# An antibody Fv against a helix-turn-helix domain protein

The binder covers two short helices of this helix-turn-helix domain protein, the turn between them, and a neighbouring helical patch. Every structure here is modelled, and every change in binding is a computer's estimate, not a measurement.

Target: MKLTYTVEEVAEVLGISKSSVYNLRNAGTIHQLTKLPGCLFSAKEIQSIAGLETEVNAVNYRALKAENEELAKENAKLKNSIKKITSNVLEITGEFVND

Starting design: VH: QVQLQQSGPGLVKPSQTLSLTCGISGDSISNILGRWNWLRQSPSRGLEWLGRTFYFGSWYNDYAVSMKSRITINPDTSRNQFSLQLNSVTPEDTAVYYCARQLPQFPGGFFIPPKVWGRGTLVTVSS VL: QSVLTQPPSASGTPGQRVTISCSGSSSNIGRSSVNWYQQVPGKPPKLLIYYNSNRPSGVSDRFSGSKSGTSASLAISGLQSEDEADYYCEAYDSSSGDPVFGGGTKLTVL

Here is the predicted structure of the unmutated complex.
Amino acid sequence: MKLTYTVEEVAEVLGISKSSVYNLRNAGTIHQLTKLPGCLFSAKEIQSIAGLETEVNAVNYRALKAENEELAKENAKLKNSIKKITSNVLEITGEFVND
Amino acid sequence: QVQLQQSGPGLVKPSQTLSLTCGISGDSISNILGRWNWLRQSPSRGLEWLGRTFYFGSWYNDYAVSMKSRITINPDTSRNQFSLQLNSVTPEDTAVYYCARQLPQFPGGFFIPPKVWGRGTLVTVSS
Amino acid sequence: QSVLTQPPSASGTPGQRVTISCSGSSSNIGRSSVNWYQQVPGKPPKLLIYYNSNRPSGVSDRFSGSKSGTSASLAISGLQSEDEADYYCEAYDSSSGDPVFGGGTKLTVL
């Protein structure tokens, strides 16, 4: 697995010019690995910033939140149904002695 | 599904500014994965990439080195569109102009050439 | 004059294999990936091949790409009448600083 990217590789991965790679670096959006010779970038950071991991995480979060909300609604409906059934059973049982 | 709708005048006089607009439906121009490109095609020069705009925390532009002195590409987030302005046109700028959206390939995450294109706008530069 | 050189035309009969060449230099094909586009008259270009040999979804496996040295090749197997179109190669050119396109090849299916 590749650990670092050159400026040209960052440009290709992010679909931008080399000039824009430098602009992103200067803005602090991506970070040059200052302890290595040359102008190199963390492959992990660049792939994360490309939005692949972020888009997948956001889609997954929205899906899970929607599912959680649906389950919460269903739980509320089931709890209300149980309350109704319990109340009806108590009423009917009170009318029929020993069954 | 994403669609690109181009608009703008088809006739421009020499020395004036060519101005085109590309509307986006089915996606946001502020999508951090999106790269919003302009290209053109003429019989004499073939296909040429002109530039792009994209949002990545801020708005950025990449312009073809050959066009850099004359070109401006601007996003319009309120209308979900992006424009092309080409200054000081000559008859050599007569071409069909295209807008195109470029995204990363999934799975894998590397950007590939644009797959979604506008229909094209013929712009003639003539007196 | 295109930086990338393609033959202006090519032809084949249905069922045959046709190869379209794209010749460049060390500043483009020699160090950068090659992409290929199909264009039917009146329509925008359609991406056929990216990164030398990859097909996007929806592109038939009859289309294949390869690259060797400073040259690239698009092959179309099992030629069909709907393959009649213009074909363009493209690569980043470090000399000019821009992507460059071939002049195109008009494919005729006989």
């Amino acid at each position: 697995m590749k650990l670092t990217y050159t400026v040209e590789e960052v440009a290709e991965v992010l679909g931008i010019s080399k000039s824009s790679v430098y602009n992103l670096r200067n803005a602090g959006t991506i970070h040059q690995l200052t302890k290595l010779p040359g102008c190199l970038f963390s492959a992990k950071e660049i792939q994360s910033i490309a939005g692949l991991e972020t888009e997948v995480n956001a889609v997954n979060y929205r899906a899970l939140k929607a599912e959680n909300e649906e389950l919460a609604k269903e739980n509320a409906k089931l709890k209300n149904s149980i309350k109704k059934i319990t109340s009806n059973v108590l009423e009917i049982t009170g009318e029929f002695v020993n069954d | 599904q994403v669609q690109l709708q181009q608009s703008g005048p088809g006739l421009v006089k020499p020395s004036q500014t060519l101005s085109l607009t590309c509307g986006i439906s089915g996606d946001s121009i502020s999508n951090i994965l999106g790269r919003w490109n302009w290209l053109r095609q003429s019989p004499s020069r073939g296909l040429e990439w002109l530039g792009r705009t994209f949002y990545f925390g801020s708005w950025y532009n990449d312009y073809a080195v050959s066009m850099k002195s004359r070109i401006t590409i601007n996003p319009d987030t309120s209308r979900n569109q992006f424009s092309l302005q080409l200054n000081s046109v000559t008859p050599e700028d007569t071409a069909v102009y295209y807008c195109a959206r470029q995204l990363p390939q999934f799975p894998g995450g590397f950007f590939i050439p644009p797959k979604v294109w506008g229909r094209g706008t013929l712009v003639t530069v003539s007196s | 004059q295109s930086v990338l050189t393609q033959p202006p035309s090519a032809s084949g009969t249905p069922g045959q294999r046709v190869t379209i060449s794209c010749s460049g230099s060390s500043s483009n094909i020699g160090r950068s990936s090659v992409n290929w586009y199909q264009q039917v008259p009146g329509k925008p270009p359609k991406l056929l091949i990216y990164y030398n040999s990859n097909r996007p979804s929806g592109v038939s496996d009859r289309f294949s790409g390869s690259k060797s040295g400073t040259s690239a090749s698009l092959a179309i197997s099992g030629l069909q009448s709907e393959d009649e179109a213009d074909y363009y190669c493209e690569a980043y050119d470090s000399s000019s600083g821009d992507p460059v396109f071939g002049g195109g090849t008009k494919l005729t299916v006989l």

Numbering runs sequentially along each chain. Binder residues are marked VH or VL; unmarked residues belong to the target. Each candidate is compared with the template, the best design so far.

## The turn and the first helix

Does VH arginine 52 to aspartate cost us any binding?

Prediction: Yes, a great deal. VH Arg52, in CDR-H2, hydrogen-bonds to the backbone of Gly15, whereas the aspartate candidate cannot be placed reliably on the target. A short, negative side chain probably cannot replace this long hydrogen-bond donor.

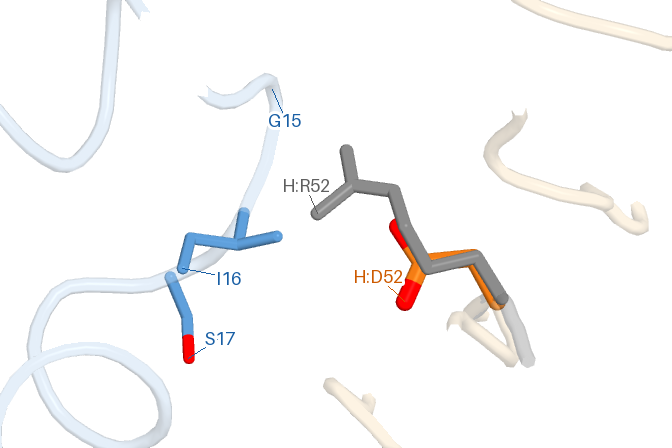
VH arginine 52 to aspartate near Gly15, Ile16 and Ser17, with the old side chain gray, the new one orange and target residues blue. Only one of the repeated predictions is pictured each time, with dashes for its possible hydrogen bonds; the text follows the consensus of the predictions, so the two can differ.

If VL tyrosine 92 to methionine were built, would it beat the template?

Prediction: Most likely, yes, and it becomes the template. The CDR-L3 tyrosine has no lasting contact, but flexible methionine lies against Glu8 and Glu12. The binder shifts, giving up VH contacts with Leu24 and Ile16 while the backbones of VL Ser94 and VL Ser96 hydrogen-bond to Lys18. The gain may owe as much to this reseating as to methionine's own contacts.

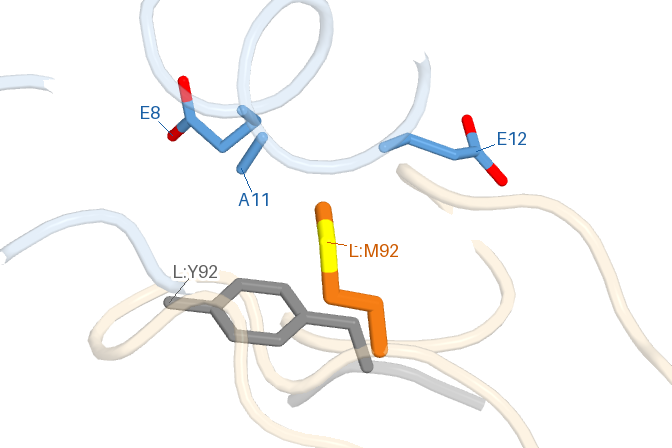
VL tyrosine 92 to methionine beside Glu8, Ala11 and Glu12.

Does VH phenylalanine 110 to glutamine raise binding?

Prediction: It doesn't; it lowers it. The CDR-H3 ring rests on Val13, which glutamine only grazes. A polar amide is probably a poor partner for this nonpolar spot.

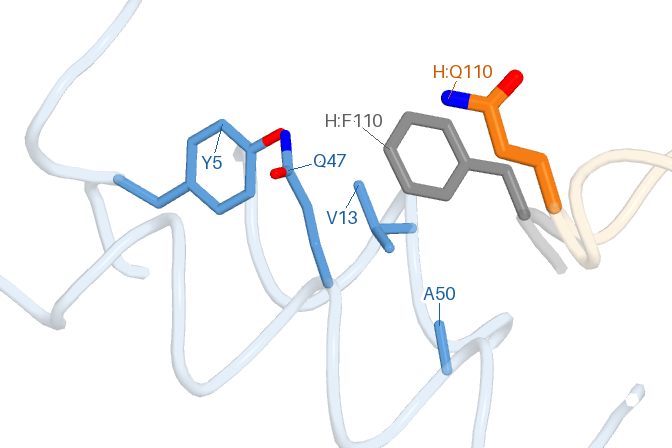
VH phenylalanine 110 to glutamine near Tyr5, Val13, Gln47 and Ala50.

## CDR-H1 and CDR-H3

Is there a binding cost to VH leucine 33 to arginine?

Prediction: No, it gains binding and is carried forward. Leucine, in CDR-H1, sits against Glu53, Thr54 and Asn57, while arginine forms a salt bridge with Glu55. A positive charge plausibly suits this acidic stretch better than leucine does.

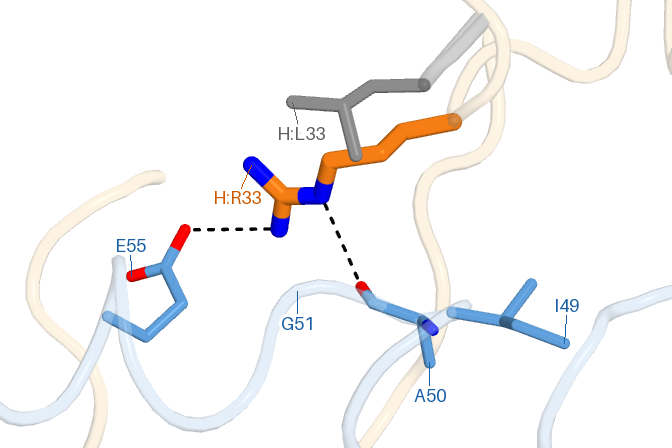
VH leucine 33 to arginine near Ile49, Ala50, Gly51 and Glu55.

Would VH glutamine 102 to arginine outdo the template?

Prediction: Probably not; it would fall short. Neither CDR-H3 residue holds a contact, so the effect seems indirect. The binder moves, bringing CDR-H3 against Glu12, Val13 and Leu14, but VL Ser33 loses its hydrogen bonds to Glu12 and VH Phe54 leaves Ser20.

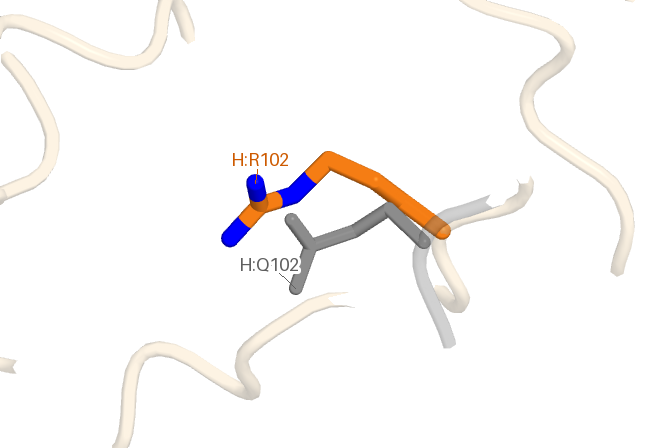
VH glutamine 102 to arginine, with no target residue close enough to draw.

Do VH phenylalanine 106 to glycine and VL serine 95 to leucine together raise binding?

Prediction: They don't; they lower it. Glycine gives up the ring's packing against Gly51 and Leu52, while VL position 95 only brushes Lys18 either way. The missing ring is the likelier cause, though neither mutation is tried alone.

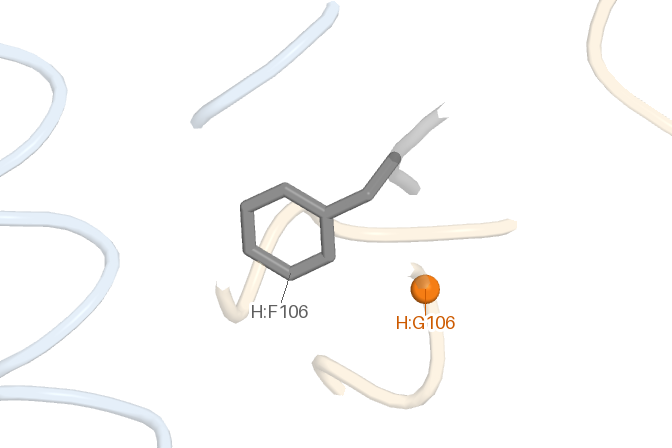
VH phenylalanine 106 to glycine, with no target residue near enough to show.

## The two helices flanking the turn

Does VL arginine 31 to lysine cost any binding?

Prediction: No cost; binding holds, and the template stays. The CDR-L1 arginine forms a salt bridge with Glu8, whereas lysine merely skims Glu12. That bridge appears to contribute little.

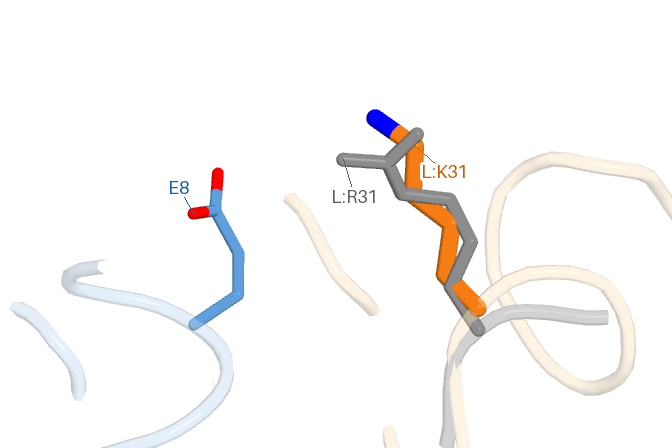
VL arginine 31 to lysine beside Glu8.

Would VH tyrosine 60 to glutamine, with VH phenylalanine 110 to proline, beat the template?

Prediction: Probably not; it would fall far short. Glutamine loses the CDR-H2 tyrosine's packing on Asn23 and Leu24. Proline meets Val13, where the phenylalanine in this template only grazes Leu52. The binder also shifts, gaining a contact with Lys18 but shedding others with Glu12, Ile16 and Ser20. Either mutation could be responsible.

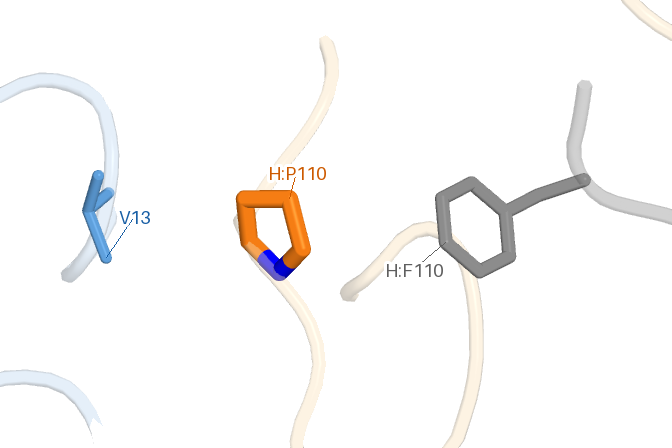
VH phenylalanine 110 to proline beside Val13.

Does VL aspartate 98 to asparagine raise binding?

Prediction: It doesn't; it lowers it sharply. The CDR-L3 aspartate is only just in reach of Ser17, and asparagine has no stable contact. The binder shifts and loses contacts with Glu8, Glu12 and Ile16. So faint a direct contact cannot explain the drop; perhaps the charge helps organize the binder's loops.

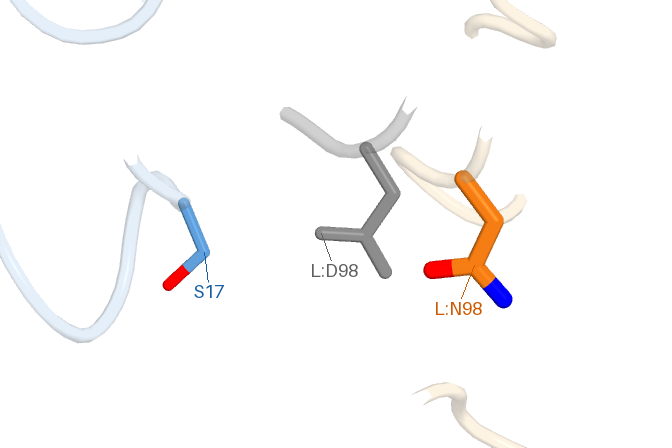
VL aspartate 98 to asparagine near Ser17.

## CDR-H1, CDR-L1 and CDR-H2

Is binding lost with VH arginine 33 to proline plus VL arginine 31 to glutamine?

Prediction: No, it holds about level, and the template is unchanged. The salt bridges to Glu55 and Glu8 both go. Proline settles against Asn57, and Glu53 gains a salt bridge from VH Arg35 and packing from VH Phe56, which may compensate.

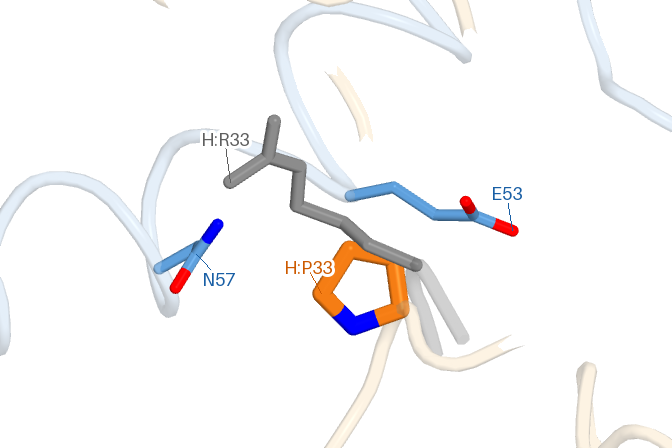
VH arginine 33 to proline near Glu53 and Asn57.

Assuming VH tyrosine 60 to asparagine were built, would it beat the template?

Prediction: Probably not; it would trail badly. Asparagine holds neither Asn23 nor Leu24, and neighbouring VH Arg52 and VH Phe54 lose their packing on Ile16 and Ser20. This single mutation suggests that the large ring supports the wider CDR-H2 surface.

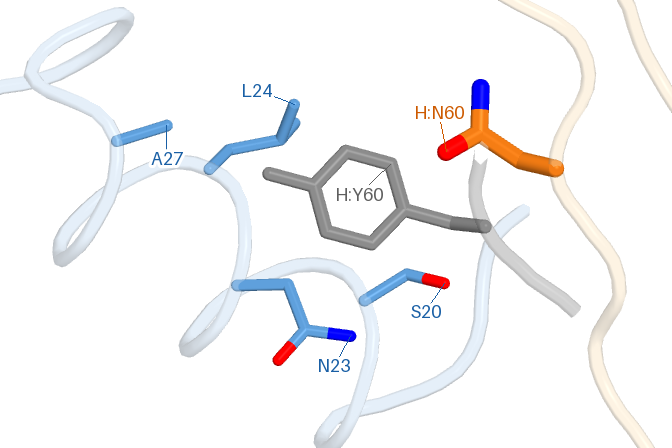
VH tyrosine 60 to asparagine facing Ser20, Asn23, Leu24 and Ala27.

Do VH tyrosine 60 to phenylalanine and VH proline 104 to valine raise binding?

Prediction: They don't; it drops steeply. Phenylalanine keeps Leu24 but loses Asn23, and VH Arg52 comes away from Ile16. Valine packs against Leu14, where proline only grazes Ala50. The tyrosine's hydroxyl may matter, but the pairing leaves that unsettled.

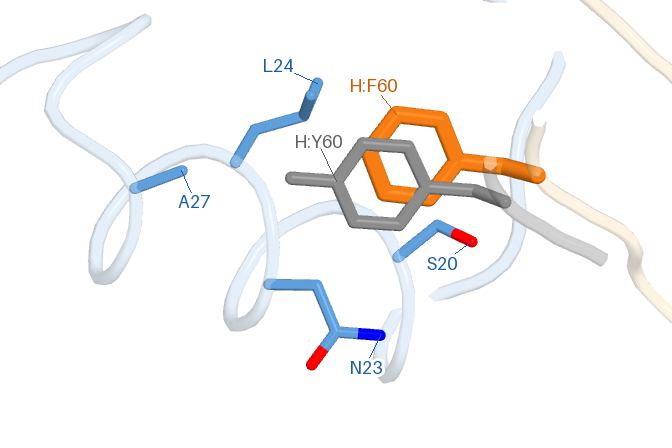
VH tyrosine 60 to phenylalanine facing Ser20, Asn23, Leu24 and Ala27.

## The CDR3 loops and CDR-H2

Does VH glutamine 105 to threonine cost us binding?

Prediction: Yes, binding is lost. Neither side chain keeps hold of the target, though the binder shifts and VH Arg52 stops packing on Ile16. The contacts offer no clear explanation.

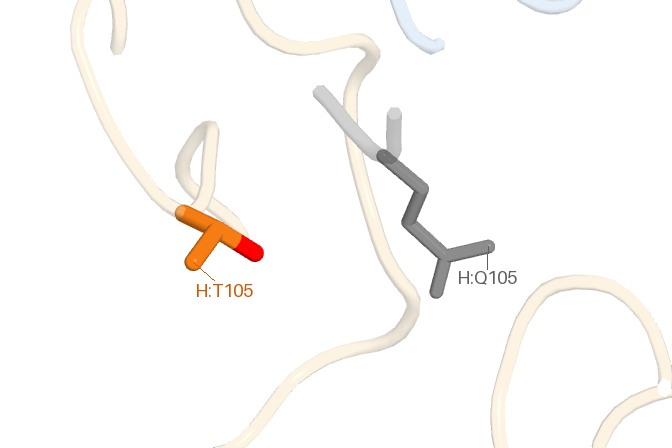
VH glutamine 105 to threonine, with no target residue in drawing range.

Would VH proline 104 to isoleucine, with VH proline 113 to lysine, surpass the template?

Prediction: Most likely, yes, and the pair forms the new template. Isoleucine trades a glancing contact with Ala50 for nonpolar packing on Leu14. Lysine, replacing a proline with no steady partner, hydrogen-bonds to the Glu12 backbone and lies against Gly15. As the binder reseats, VH Phe106 reaches Gln47 and VH Phe111 reaches Tyr5 and Ile46, though VH Arg52 loses its packing on Ile16. Removing two prolines may let CDR-H3 fit more closely, but neither mutation can take sole credit.

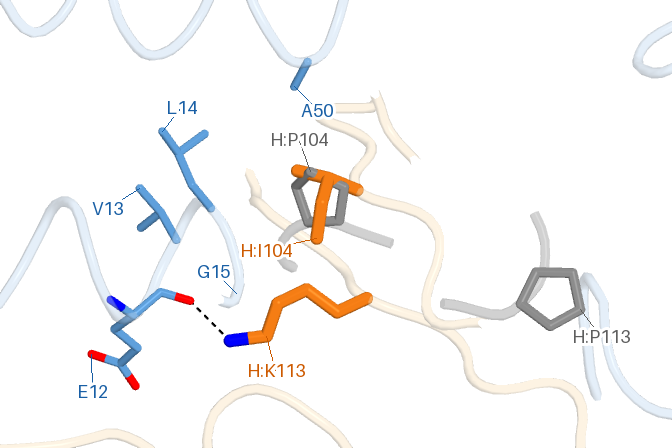
VH proline 104 to isoleucine and VH proline 113 to lysine near Glu12, Val13, Leu14, Gly15 and Ala50.

Does VL glycine 97 to leucine raise binding?

Prediction: It doesn't; it lowers it. Glycine sits lightly by Ile16, Ser17 and Lys18. Leucine packs on Glu8, Ala11 and Lys18, but the backbone hydrogen bond between VL Ser96 and Lys18 disappears, along with the Glu8 salt bridge. The added bulk probably disturbs CDR-L3's close fit.

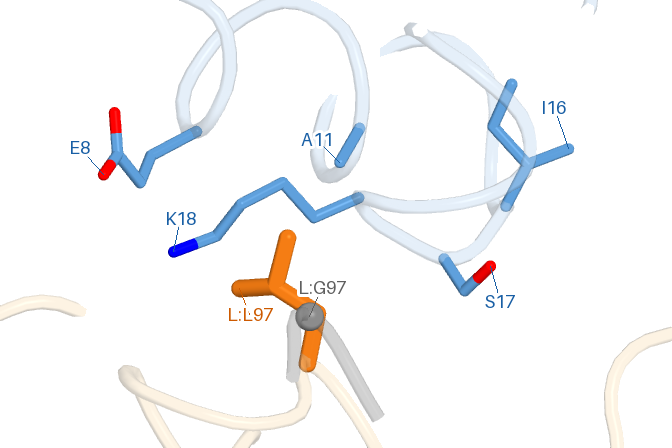
VL glycine 97 to leucine among Glu8, Ala11, Ile16, Ser17 and Lys18.

Is there any binding cost to VH glutamine 105 to isoleucine?

Prediction: No cost, but no gain, so it is not kept. Glutamine just brushes Ala50, while isoleucine lies against Glu53 and Val56. Extra packing at this edge seems to add little.

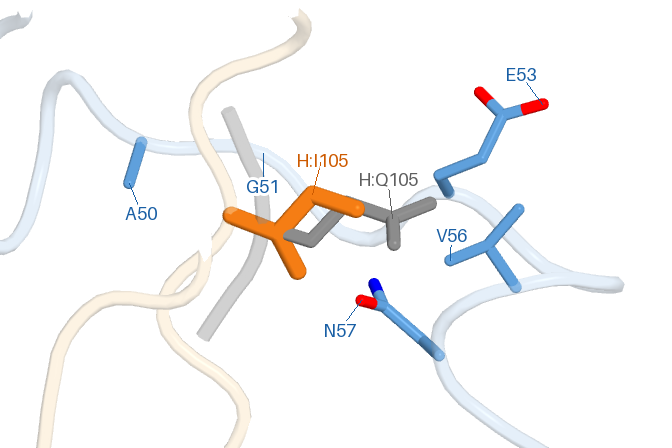
VH glutamine 105 to isoleucine near Ala50, Gly51, Glu53, Val56 and Asn57.

If VH phenylalanine 56 to leucine were built, would it beat the template?

Prediction: Probably not; they'd be even, so phenylalanine stays. The CDR-H2 ring spans Leu24, Thr29 and Ile49, and leucine keeps only Leu24. Nonpolar cover of that residue may be enough.

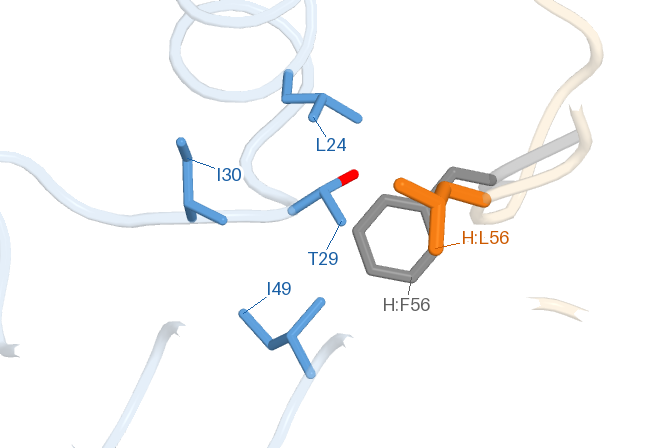
VH phenylalanine 56 to leucine near Leu24, Thr29, Ile30 and Ile49.

## The whole interface

The best design combines VL tyrosine 92 to methionine, VH leucine 33 to arginine, VH proline 104 to isoleucine and VH proline 113 to lysine. It is predicted to bind far better than the starting design, with a confidently modelled interface.

Final design: VH: QVQLQQSGPGLVKPSQTLSLTCGISGDSISNIRGRWNWLRQSPSRGLEWLGRTFYFGSWYNDYAVSMKSRITINPDTSRNQFSLQLNSVTPEDTAVYYCARQLIQFPGGFFIKPKVWGRGTLVTVSS VL: QSVLTQPPSASGTPGQRVTISCSGSSSNIGRSSVNWYQQVPGKPPKLLIYYNSNRPSGVSDRFSGSKSGTSASLAISGLQSEDEADYYCEAMDSSSGDPVFGGGTKLTVL

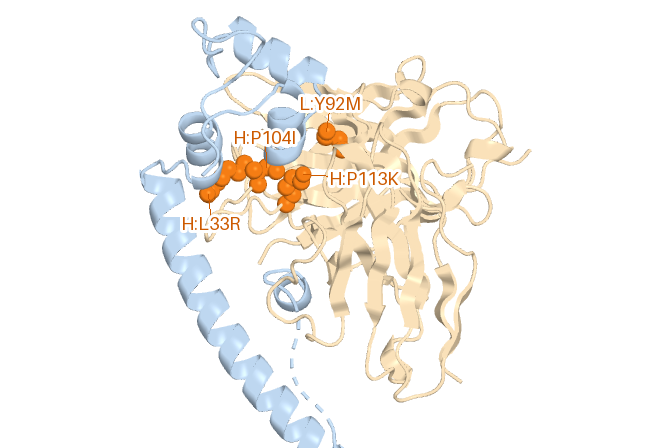
The final complex, with the target pale blue, the binder pale orange and the mutated side chains as orange spheres.

The predictions favor a binder that hydrogen-bonds around the target's turn. Long, positive side chains at VH 35, 52 and 113 reach the backbone at Leu14, Gly15 and Glu12, while VH Asp62 bonds to Ser17 and Ser20. Nonpolar packing surrounds them: VH Tyr60 on Asn23 and Leu24, VH Ile104 on Leu14, VH Phe111 across Tyr5, Val13 and Ile46, and VL Met92 on Ala11 and Glu12.

Arginine is favored over leucine at VH 33, although it finally bonds to the Ala50 backbone instead of Glu55. VL 31 tolerates lysine, and VH 56 leucine. The predictions weigh against an acid at VH 52, a small polar residue at VH 60, glutamine at VH 110, arginine at VH 102, threonine at VH 105, bulk at VL 97, and neutralizing VL Asp98.